The target was an HPr family phosphocarrier protein from Gammaproteobacteria.

Target sequence: MQEASVTIINKLGLHARAAGKLVETTSQFSCDITIEKEGRNVDGKSIMAMMMLAAGKGTEILVKTNGEDEEAAITAILALINNRFDEDE

Starting antibody Fv, numbered sequentially along each chain: VH: EVQLVESGGGLVQPGGSLKLSCAASGFTFSKHNVHWVRQASGKGLEWVGRIESKRNNYATAYAASMRGRLTISRDDSKNTAFLQMNSLKSDDTAMYYCVIEMRQALDQWGQGTLVTVSS VL: DIVMTQSPLSLSVTPGEPASISCRSSQSLLSEFGLTYLEWYLQKPGQSPQPLIYLGKIRASGVPDRFSGSGSGTDFTLKIIRVEAEDAGTYYCMQSLQDPHTFGQGTRLEIK

Predicted starting complex, target first:
Amino acid sequence: MQEASVTIINKLGLHARAAGKLVETTSQFSCDITIEKEGRNVDGKSIMAMMMLAAGKGTEILVKTNGEDEEAAITAILALINNRFDEDE
Amino acid sequence: EVQLVESGGGLVQPGGSLKLSCAASGFTFSKHNVHWVRQASGKGLEWVGRIESKRNNYATAYAASMRGRLTISRDDSKNTAFLQMNSLKSDDTAMYYCVIEMRQALDQWGQGTLVTVSS
Amino acid sequence: DIVMTQSPLSLSVTPGEPASISCRSSQSLLSEFGLTYLEWYLQKPGQSPQPLIYLGKIRASGVPDRFSGSGSGTDFTLKIIRVEAEDAGTYYCMQSLQDPHTFGQGTRLEIK
């Protein structure tokens, strides 16, 4: 199992398009992916769960991956988040 | 190991009713949406409807041709989903599959149960 | 309802050669999230359907990488790079963007 804490740094946070990019990324991996915010654990592959998480800029989340490709998954997720979900700001 | 076993199919007369069951094991049933899909002999697949998980208040949706004649329900304490069919017609004759939505797809399919509507 | 149209309806392929199946939707399957809600399913003879591709291009668990999905908007393609005997069966596309979910008519793949 892999875990990493990361902060949302893009201006709009985990809004509709950012959530879509996150789900597209997480869905490429077979491992279980869980996102935790403020003690609430949600499915990292669910678009509705990502939207309901309401993680704005500055929000810290914990990414958890568990399975065969868990290292590749967590690496890809952190890279996406740290690159502001490919947004200019 | 995920298992889905449909039951309750059989021969019924036009205008009759039938209740299909889908018994699930090997995963946390209450967290997943359940779909029913049917297939007439030698024909394509037809989506029948869905019941959502407890998280989404067990919301249901149905194909337009089925609306008003079908009720999808579930009992999470028994890991079982149901399809109640009323006012059956001969063109409802088909194999009925119980399907579990996982990872944003119709991921796990049962073996199906045959419903034959004939006089 | 979104109408899904497949072509060809039947295809016969020599083992080791490629196969390509088209699916067209009556309206765009692109969501406001930038996700494409197009899925592919295989029903092998005498078996229940099994997932192959979802979100237009993502392979389901256990699906070999010789299967790929592509396309955008309303036009989608399933490709098999080198067909094997075990690939025989009927392939269905399905949209899951809106209710009711709807399938294409199916494409039967036979192996020569």

All structures and outcomes described here were computational predictions, and none was measured in a laboratory.

## Candidate 1

Light-chain L29V, G34Y, Y37I and G56L together strengthened predicted binding, and this candidate became the incumbent. In CDR-L1, Gly34 had only grazed target Arg17, whereas Tyr34 packed against it. Positions 29 and 56 made no steady contact before or after, and position 37 lost a faint touch on target Ile47. Light-chain Leu35 also lost its packing on target Glu24, and Tyr54 its hydrogen bond to the target Ser27 backbone. The new aromatic contact may have outweighed these losses, although no edit was isolated.

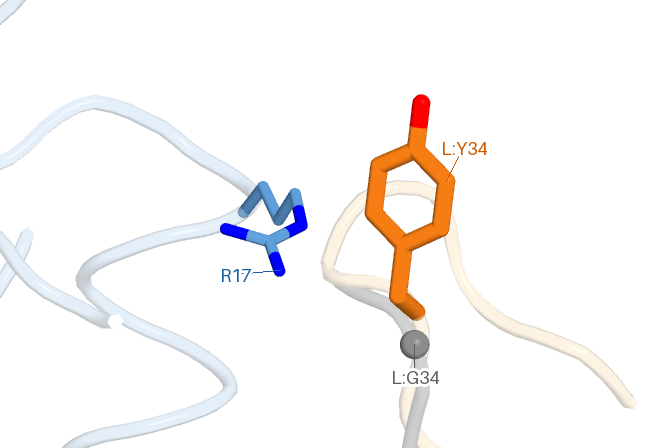
Light-chain G34Y beside target Arg17, with the old side chain gray, the new one orange and target residues blue. Each close-up shows one of several predicted models, with close polar atoms joined by dashes; the text follows the consensus of the predictions, so the two can differ.

## Candidate 2

Heavy-chain A105G made predicted binding much weaker. Ala105 in CDR-H3 had no steady target contact, so contacts did not explain why the candidate lacked a reliable pose. Glycine may have made the loop too flexible.

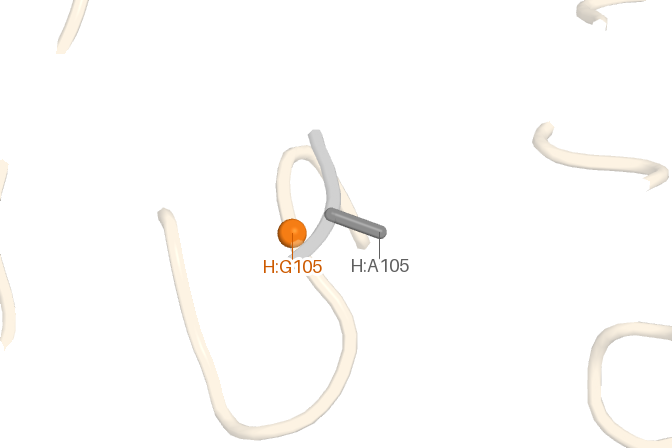
Heavy-chain A105G overlaid on the incumbent's pose, with no target residue close enough to draw.

## Candidate 3

With heavy-chain Q104E, predicted binding weakened sharply, and no dependable pose emerged. Gln104 in CDR-H3 had hydrogen-bonded to the backbone of target Lys45 and packed against Ile47. Glutamate has a similar shape but replaces the amide's hydrogen-bond donor with a negative charge, which probably suited this spot poorly.

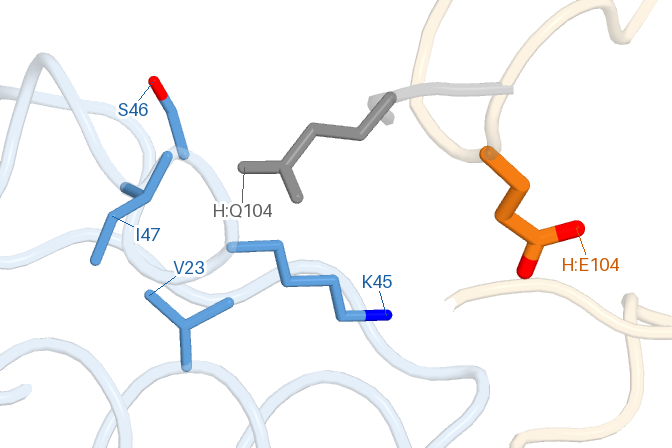
Heavy-chain Q104E overlaid on the incumbent's pose, near target Val23, Lys45, Ser46 and Ile47.

## Candidate 4

Heavy-chain Q104I with light-chain E32G, L35I and I58R gave far weaker predicted binding. Isoleucine could not reproduce the side-chain hydrogen bonding of Gln104. In the light chain, Glu32 had brushed target Ala16, Leu35 had packed on Gly20 and Ile47, and Ile58 on Ser27. The pose became uncertain, and the edits' effects could not be separated.

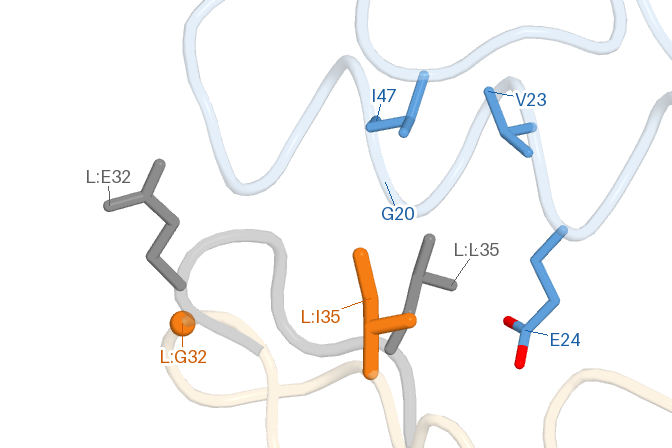
Light-chain L35I and E32G overlaid on the incumbent's pose, near target Gly20, Val23, Glu24 and Ile47.

## Candidate 5

Predicted binding was much weaker after light-chain Y34L, L35F, Y54M and K57R. The original residues had lined a helical face of the target, from Tyr34 on target Arg17 to the salt bridge between Lys57 and target Glu24. No convincing pose remained, perhaps because the tyrosine ring was lost or phenylalanine crowded target Gly20.

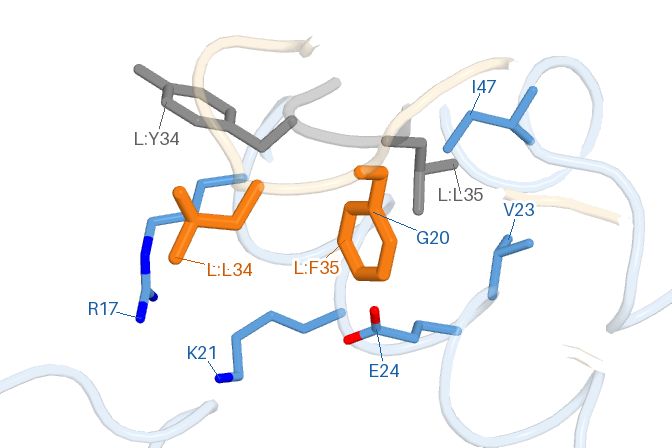
Light-chain L35F and Y34L overlaid on the incumbent's pose, near target Arg17, Gly20, Glu24 and Ile47.

## Candidate 6

Heavy-chain D107L gave stronger predicted binding and was carried forward. Neither residue at this CDR-H3 position steadily touched the target, but heavy-chain Gln104 gained a hydrogen bond to the target Ile47 backbone. The benefit was presumably indirect, perhaps through the loop's shape.

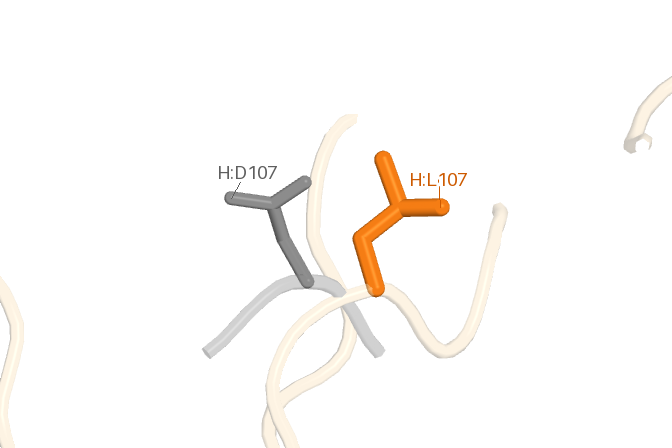
Heavy-chain D107L, with no target residue close enough to draw.

## Candidate 7

Combining heavy-chain R55K and R103E with light-chain L35E and K57D greatly weakened predicted binding, leaving no reliable pose. Arg103 had formed a salt bridge with target Asp43, and Lys57 one with target Glu24, so both charge reversals would have set acid against acid. Leu35 had packed on target Gly20 and Arg55 on target Met52. Repulsion was a plausible but untested cause.

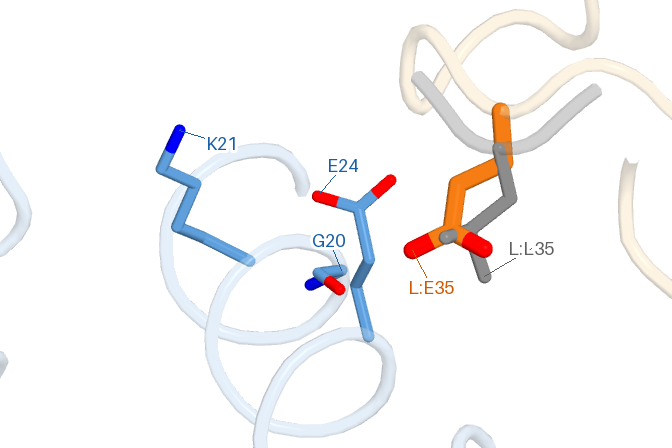
Light-chain L35E overlaid on the incumbent's pose, near target Gly20, Lys21 and Glu24.

## Candidate 8

Light-chain F33K and L35N left predicted binding far weaker. Phe33 had rested against target Ala16, Ile47 and Met51, and Leu35 against Gly20. Charged and polar replacements probably matched this nonpolar patch poorly, and the candidate could not be placed with confidence.

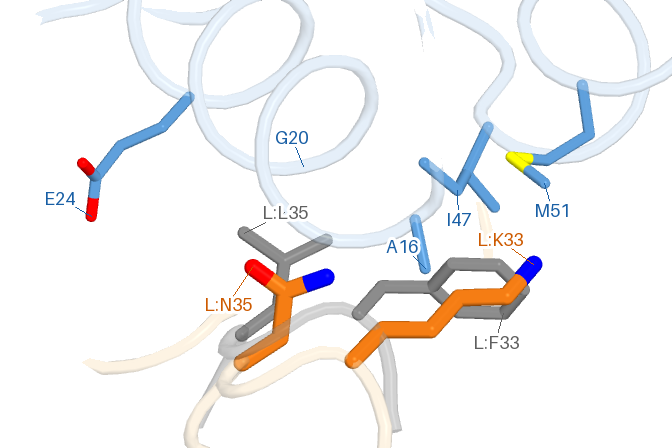
Light-chain F33K and L35N overlaid on the incumbent's pose, near target Ala16, Gly20, Ile47 and Met51.

## Candidate 9

Heavy-chain N56D left predicted binding essentially unchanged, and the incumbent stood. Neither residue at this CDR-H2 position made steady target contact, which may explain why the added charge was tolerated.

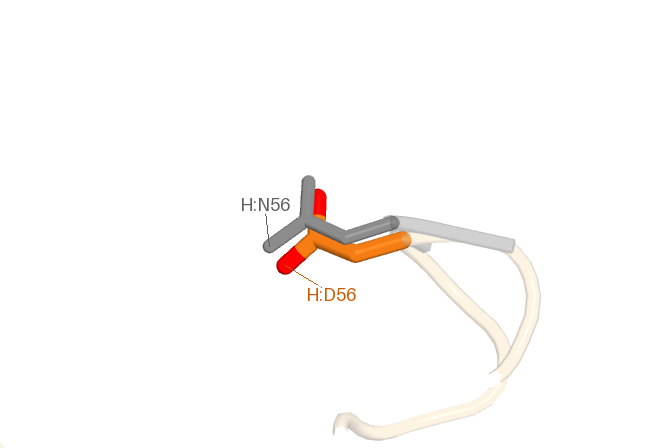
Heavy-chain N56D, with no target residue close enough to draw.

## Candidate 10

Light-chain I58K alone produced much weaker predicted binding and an uncertain pose. Ile58 in CDR-L2 had packed on target Ser27. A long, charged side chain apparently could not stand in for the compact hydrophobic one, even with target Glu24 nearby.

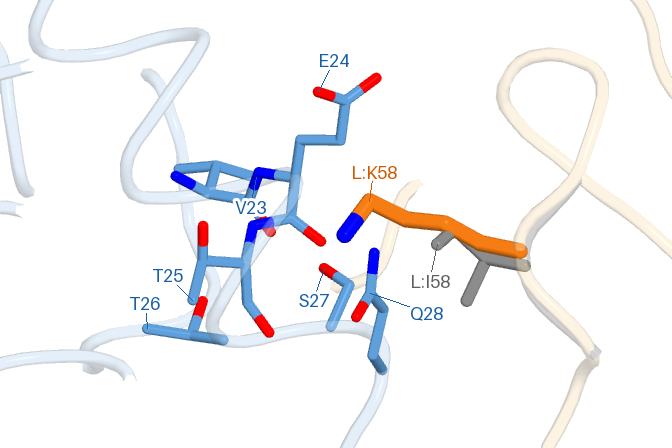
Light-chain I58K overlaid on the incumbent's pose, near target Glu24, Ser27 and Gln28.

## Candidate 11

Predicted binding grew stronger with heavy-chain R55L and light-chain Y54F, and both edits entered the incumbent. At framework position 54, tyrosine had only skimmed target Ser27, whereas phenylalanine packed against it. Leu55 gave up the arginine's contact with target Met52, and heavy-chain Gln104 lost its hydrogen bond to the target Ile47 backbone. Closer ring packing may have helped, as may removing a positive charge that lay near target Arg40 in the starting design.

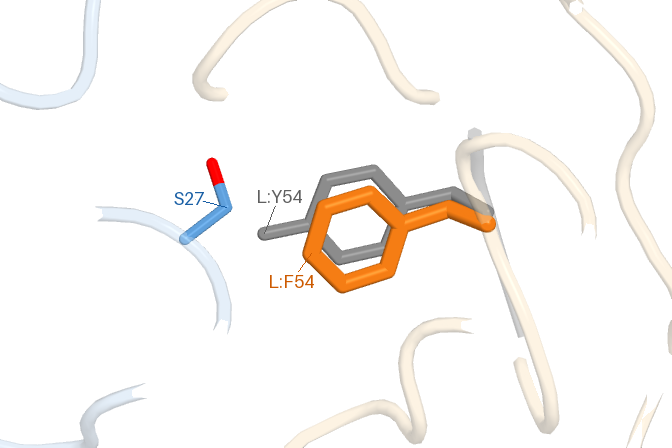
Light-chain Y54F beside target Ser27.

## Candidate 12

Light-chain Y34G with I58K weakened predicted binding considerably, and no trustworthy pose was found. Tyr34 had packed on target Arg17, and Ile58 on Ser27 and Gln28. Because I58K had been damaging by itself, this result said little about the tyrosine.

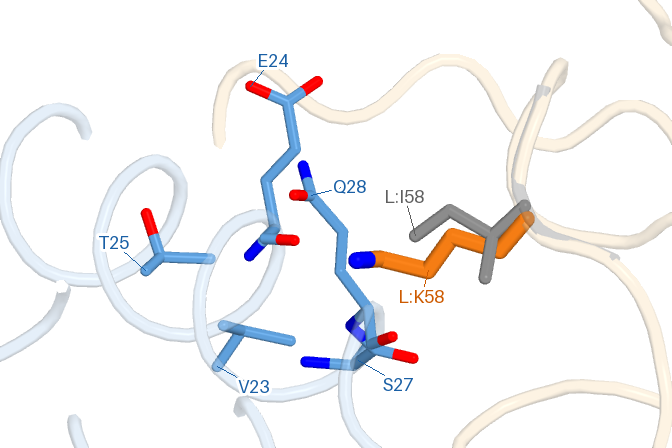
Light-chain I58K overlaid on the incumbent's pose, near target Val23, Glu24, Ser27 and Gln28.

## Candidate 13

Heavy-chain R103D with light-chain Y34L, F54E and I58L yielded far weaker predicted binding. Arg103 had paired with target Asp43 and packed along Lys45 despite their like charges. Aspartate could not keep that salt bridge, and the light-chain edits altered residues packing on target Arg17, Ser27 and Gln28. Any of these changes might have left the pose unresolved.

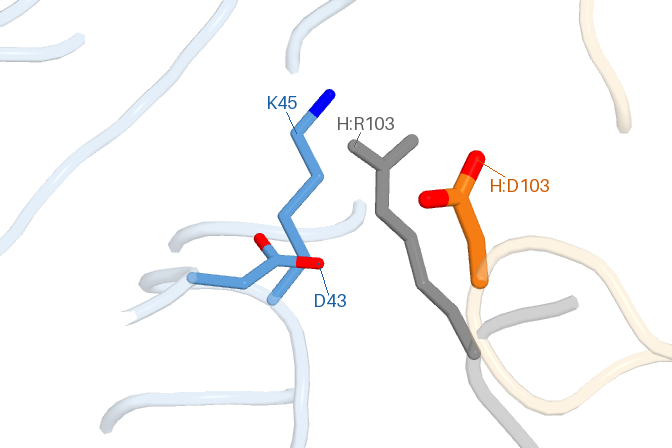
Heavy-chain R103D overlaid on the incumbent's pose, near target Asp43 and Lys45.

## Candidate 14

Much weaker predicted binding followed heavy-chain R103D with light-chain F33L, Y34W and L35K. Besides removing the partner of target Asp43, these edits reshaped the CDR-L1 residues covering target Ala16, Arg17, Gly20, Ile47 and Met51. Without a reliable pose, the milder F33L and Y34W edits could not be judged individually.

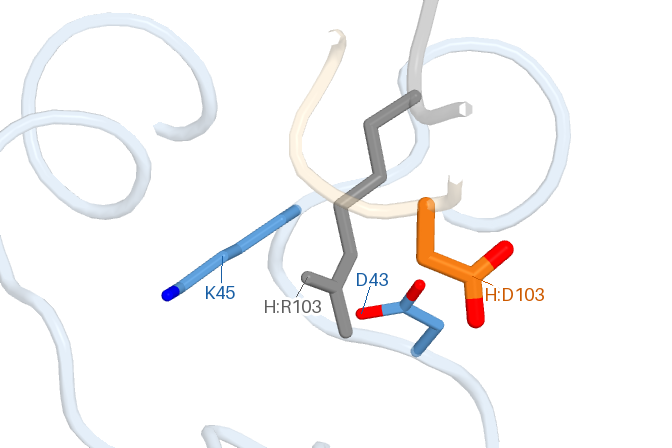
Heavy-chain R103D overlaid on the incumbent's pose, beside target Asp43 and Lys45.

## Candidate 15

Light-chain Y34S and I58P made predicted binding far weaker, although a pose persisted. Ser34 hardly reached target Arg17, Pro58 kept Ser27 but lost Gln28, and light-chain Lys57 lost its salt bridge to target Glu24. New contacts, from heavy-chain Gln104 to the target Ile47 backbone and from light-chain Leu35 to target Glu24, apparently did not compensate.

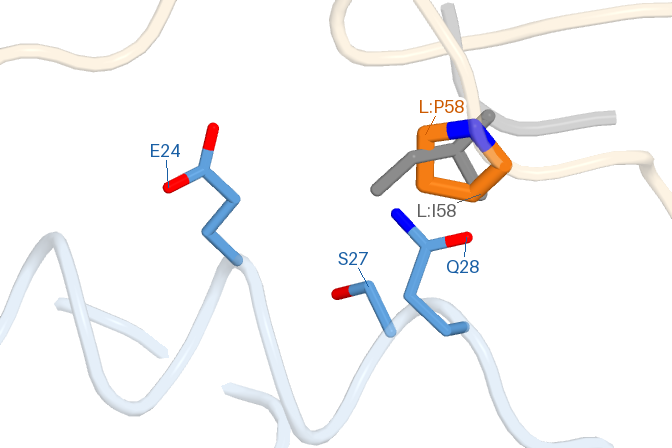
Light-chain I58P near target Glu24, Ser27 and Gln28.

## Candidate 16

Heavy-chain L55V and R103L with light-chain F33Q and Y34R sharply weakened predicted binding and left the pose in doubt. Leu55 had made no steady contact, so the other edits were likelier causes. Leu103 could not form a salt bridge with target Asp43, Gln33 brought polarity to the nonpolar patch, and Arg34 would have faced the like charge of target Arg17.

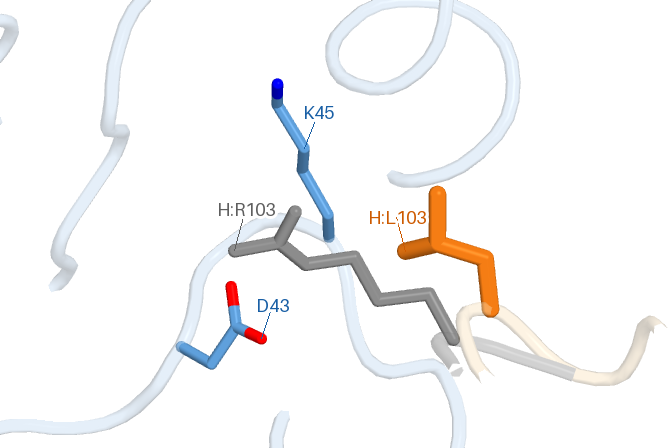
Heavy-chain R103L overlaid on the incumbent's pose, near target Asp43 and Lys45.

## Candidate 17

With light-chain Y34G and I58F, predicted binding was much weaker. Phe58 kept target Ser27 and Gln28 and also reached Glu24, while heavy-chain Gln104 regained its hydrogen bond to the target Ile47 backbone. Gly34, however, lost contact with target Arg17. This suggested that the tyrosine mattered, although a poor fit of Phe58 could not be excluded.

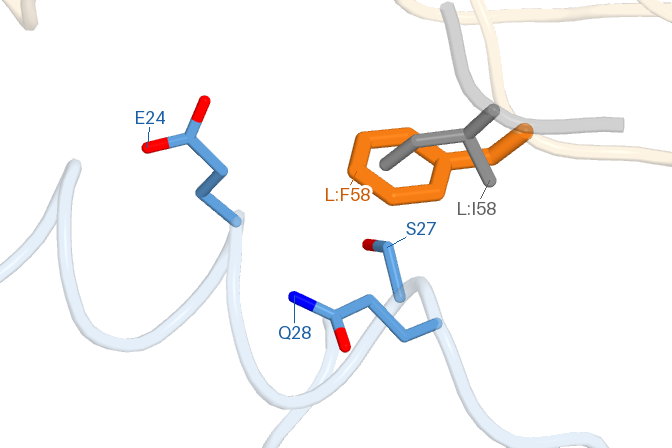
Light-chain I58F near target Glu24, Ser27 and Gln28.

## Candidate 18

Light-chain K57R made little difference to predicted binding and was not retained. Arginine preserved the salt bridge to target Glu24, suggesting that either basic residue served here.

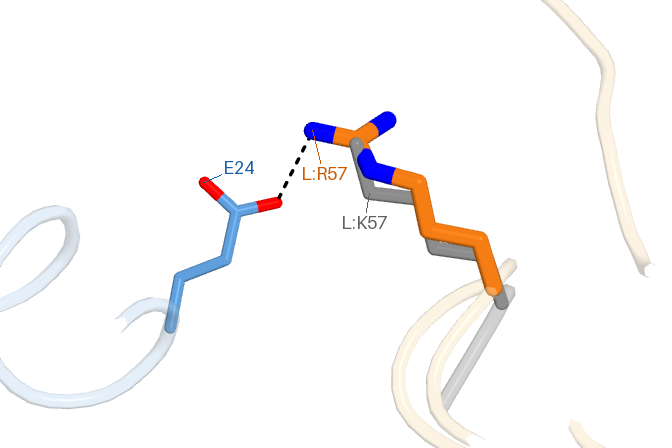
Light-chain K57R beside target Glu24.

## Final design and target preferences

Candidate 11 was the best overall, with a confidently modelled interface and far stronger predicted binding than the start. It carried heavy-chain R55L and D107L and light-chain L29V, G34Y, Y37I, Y54F and G56L.

Final sequence: VH: EVQLVESGGGLVQPGGSLKLSCAASGFTFSKHNVHWVRQASGKGLEWVGRIESKLNNYATAYAASMRGRLTISRDDSKNTAFLQMNSLKSDDTAMYYCVIEMRQALLQWGQGTLVTVSS VL: DIVMTQSPLSLSVTPGEPASISCRSSQSVLSEFYLTILEWYLQKPGQSPQPLIFLLKIRASGVPDRFSGSGSGTDFTLKIIRVEAEDAGTYYCMQSLQDPHTFGQGTRLEIK

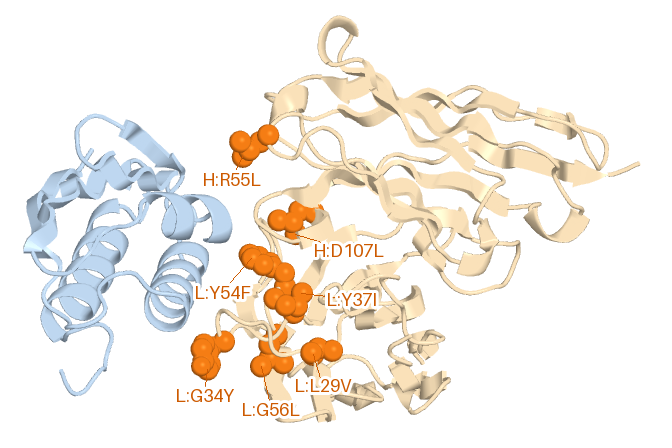
The final complex, with the target pale blue, the binder pale orange and side chains that differ from the start as orange spheres.

The predictions favored hydrophobic light-chain side chains along the target's helices: Phe33 on target Ala16, Ile47 and Met51, Tyr34 on Arg17, Leu35 on Gly20, Phe54 on Ser27, and Ile58 on Ser27 and Gln28. They also favored basic partners for two target acids, with heavy-chain Arg103 at Asp43 and light-chain lysine or arginine at position 57 facing Glu24. In CDR-H3, glutamine at 104, alanine at 105 and leucine at 107 were preferred, although none made a steady contact in the final model.

The clearest edits to avoid, each tested alone, were heavy-chain Q104E and A105G and light-chain I58K. On the less direct evidence of combined edits, the predictions also disfavored reversing the salt-bridge charges, shrinking light-chain Tyr34, and placing polar or charged side chains at light-chain positions 33 and 35.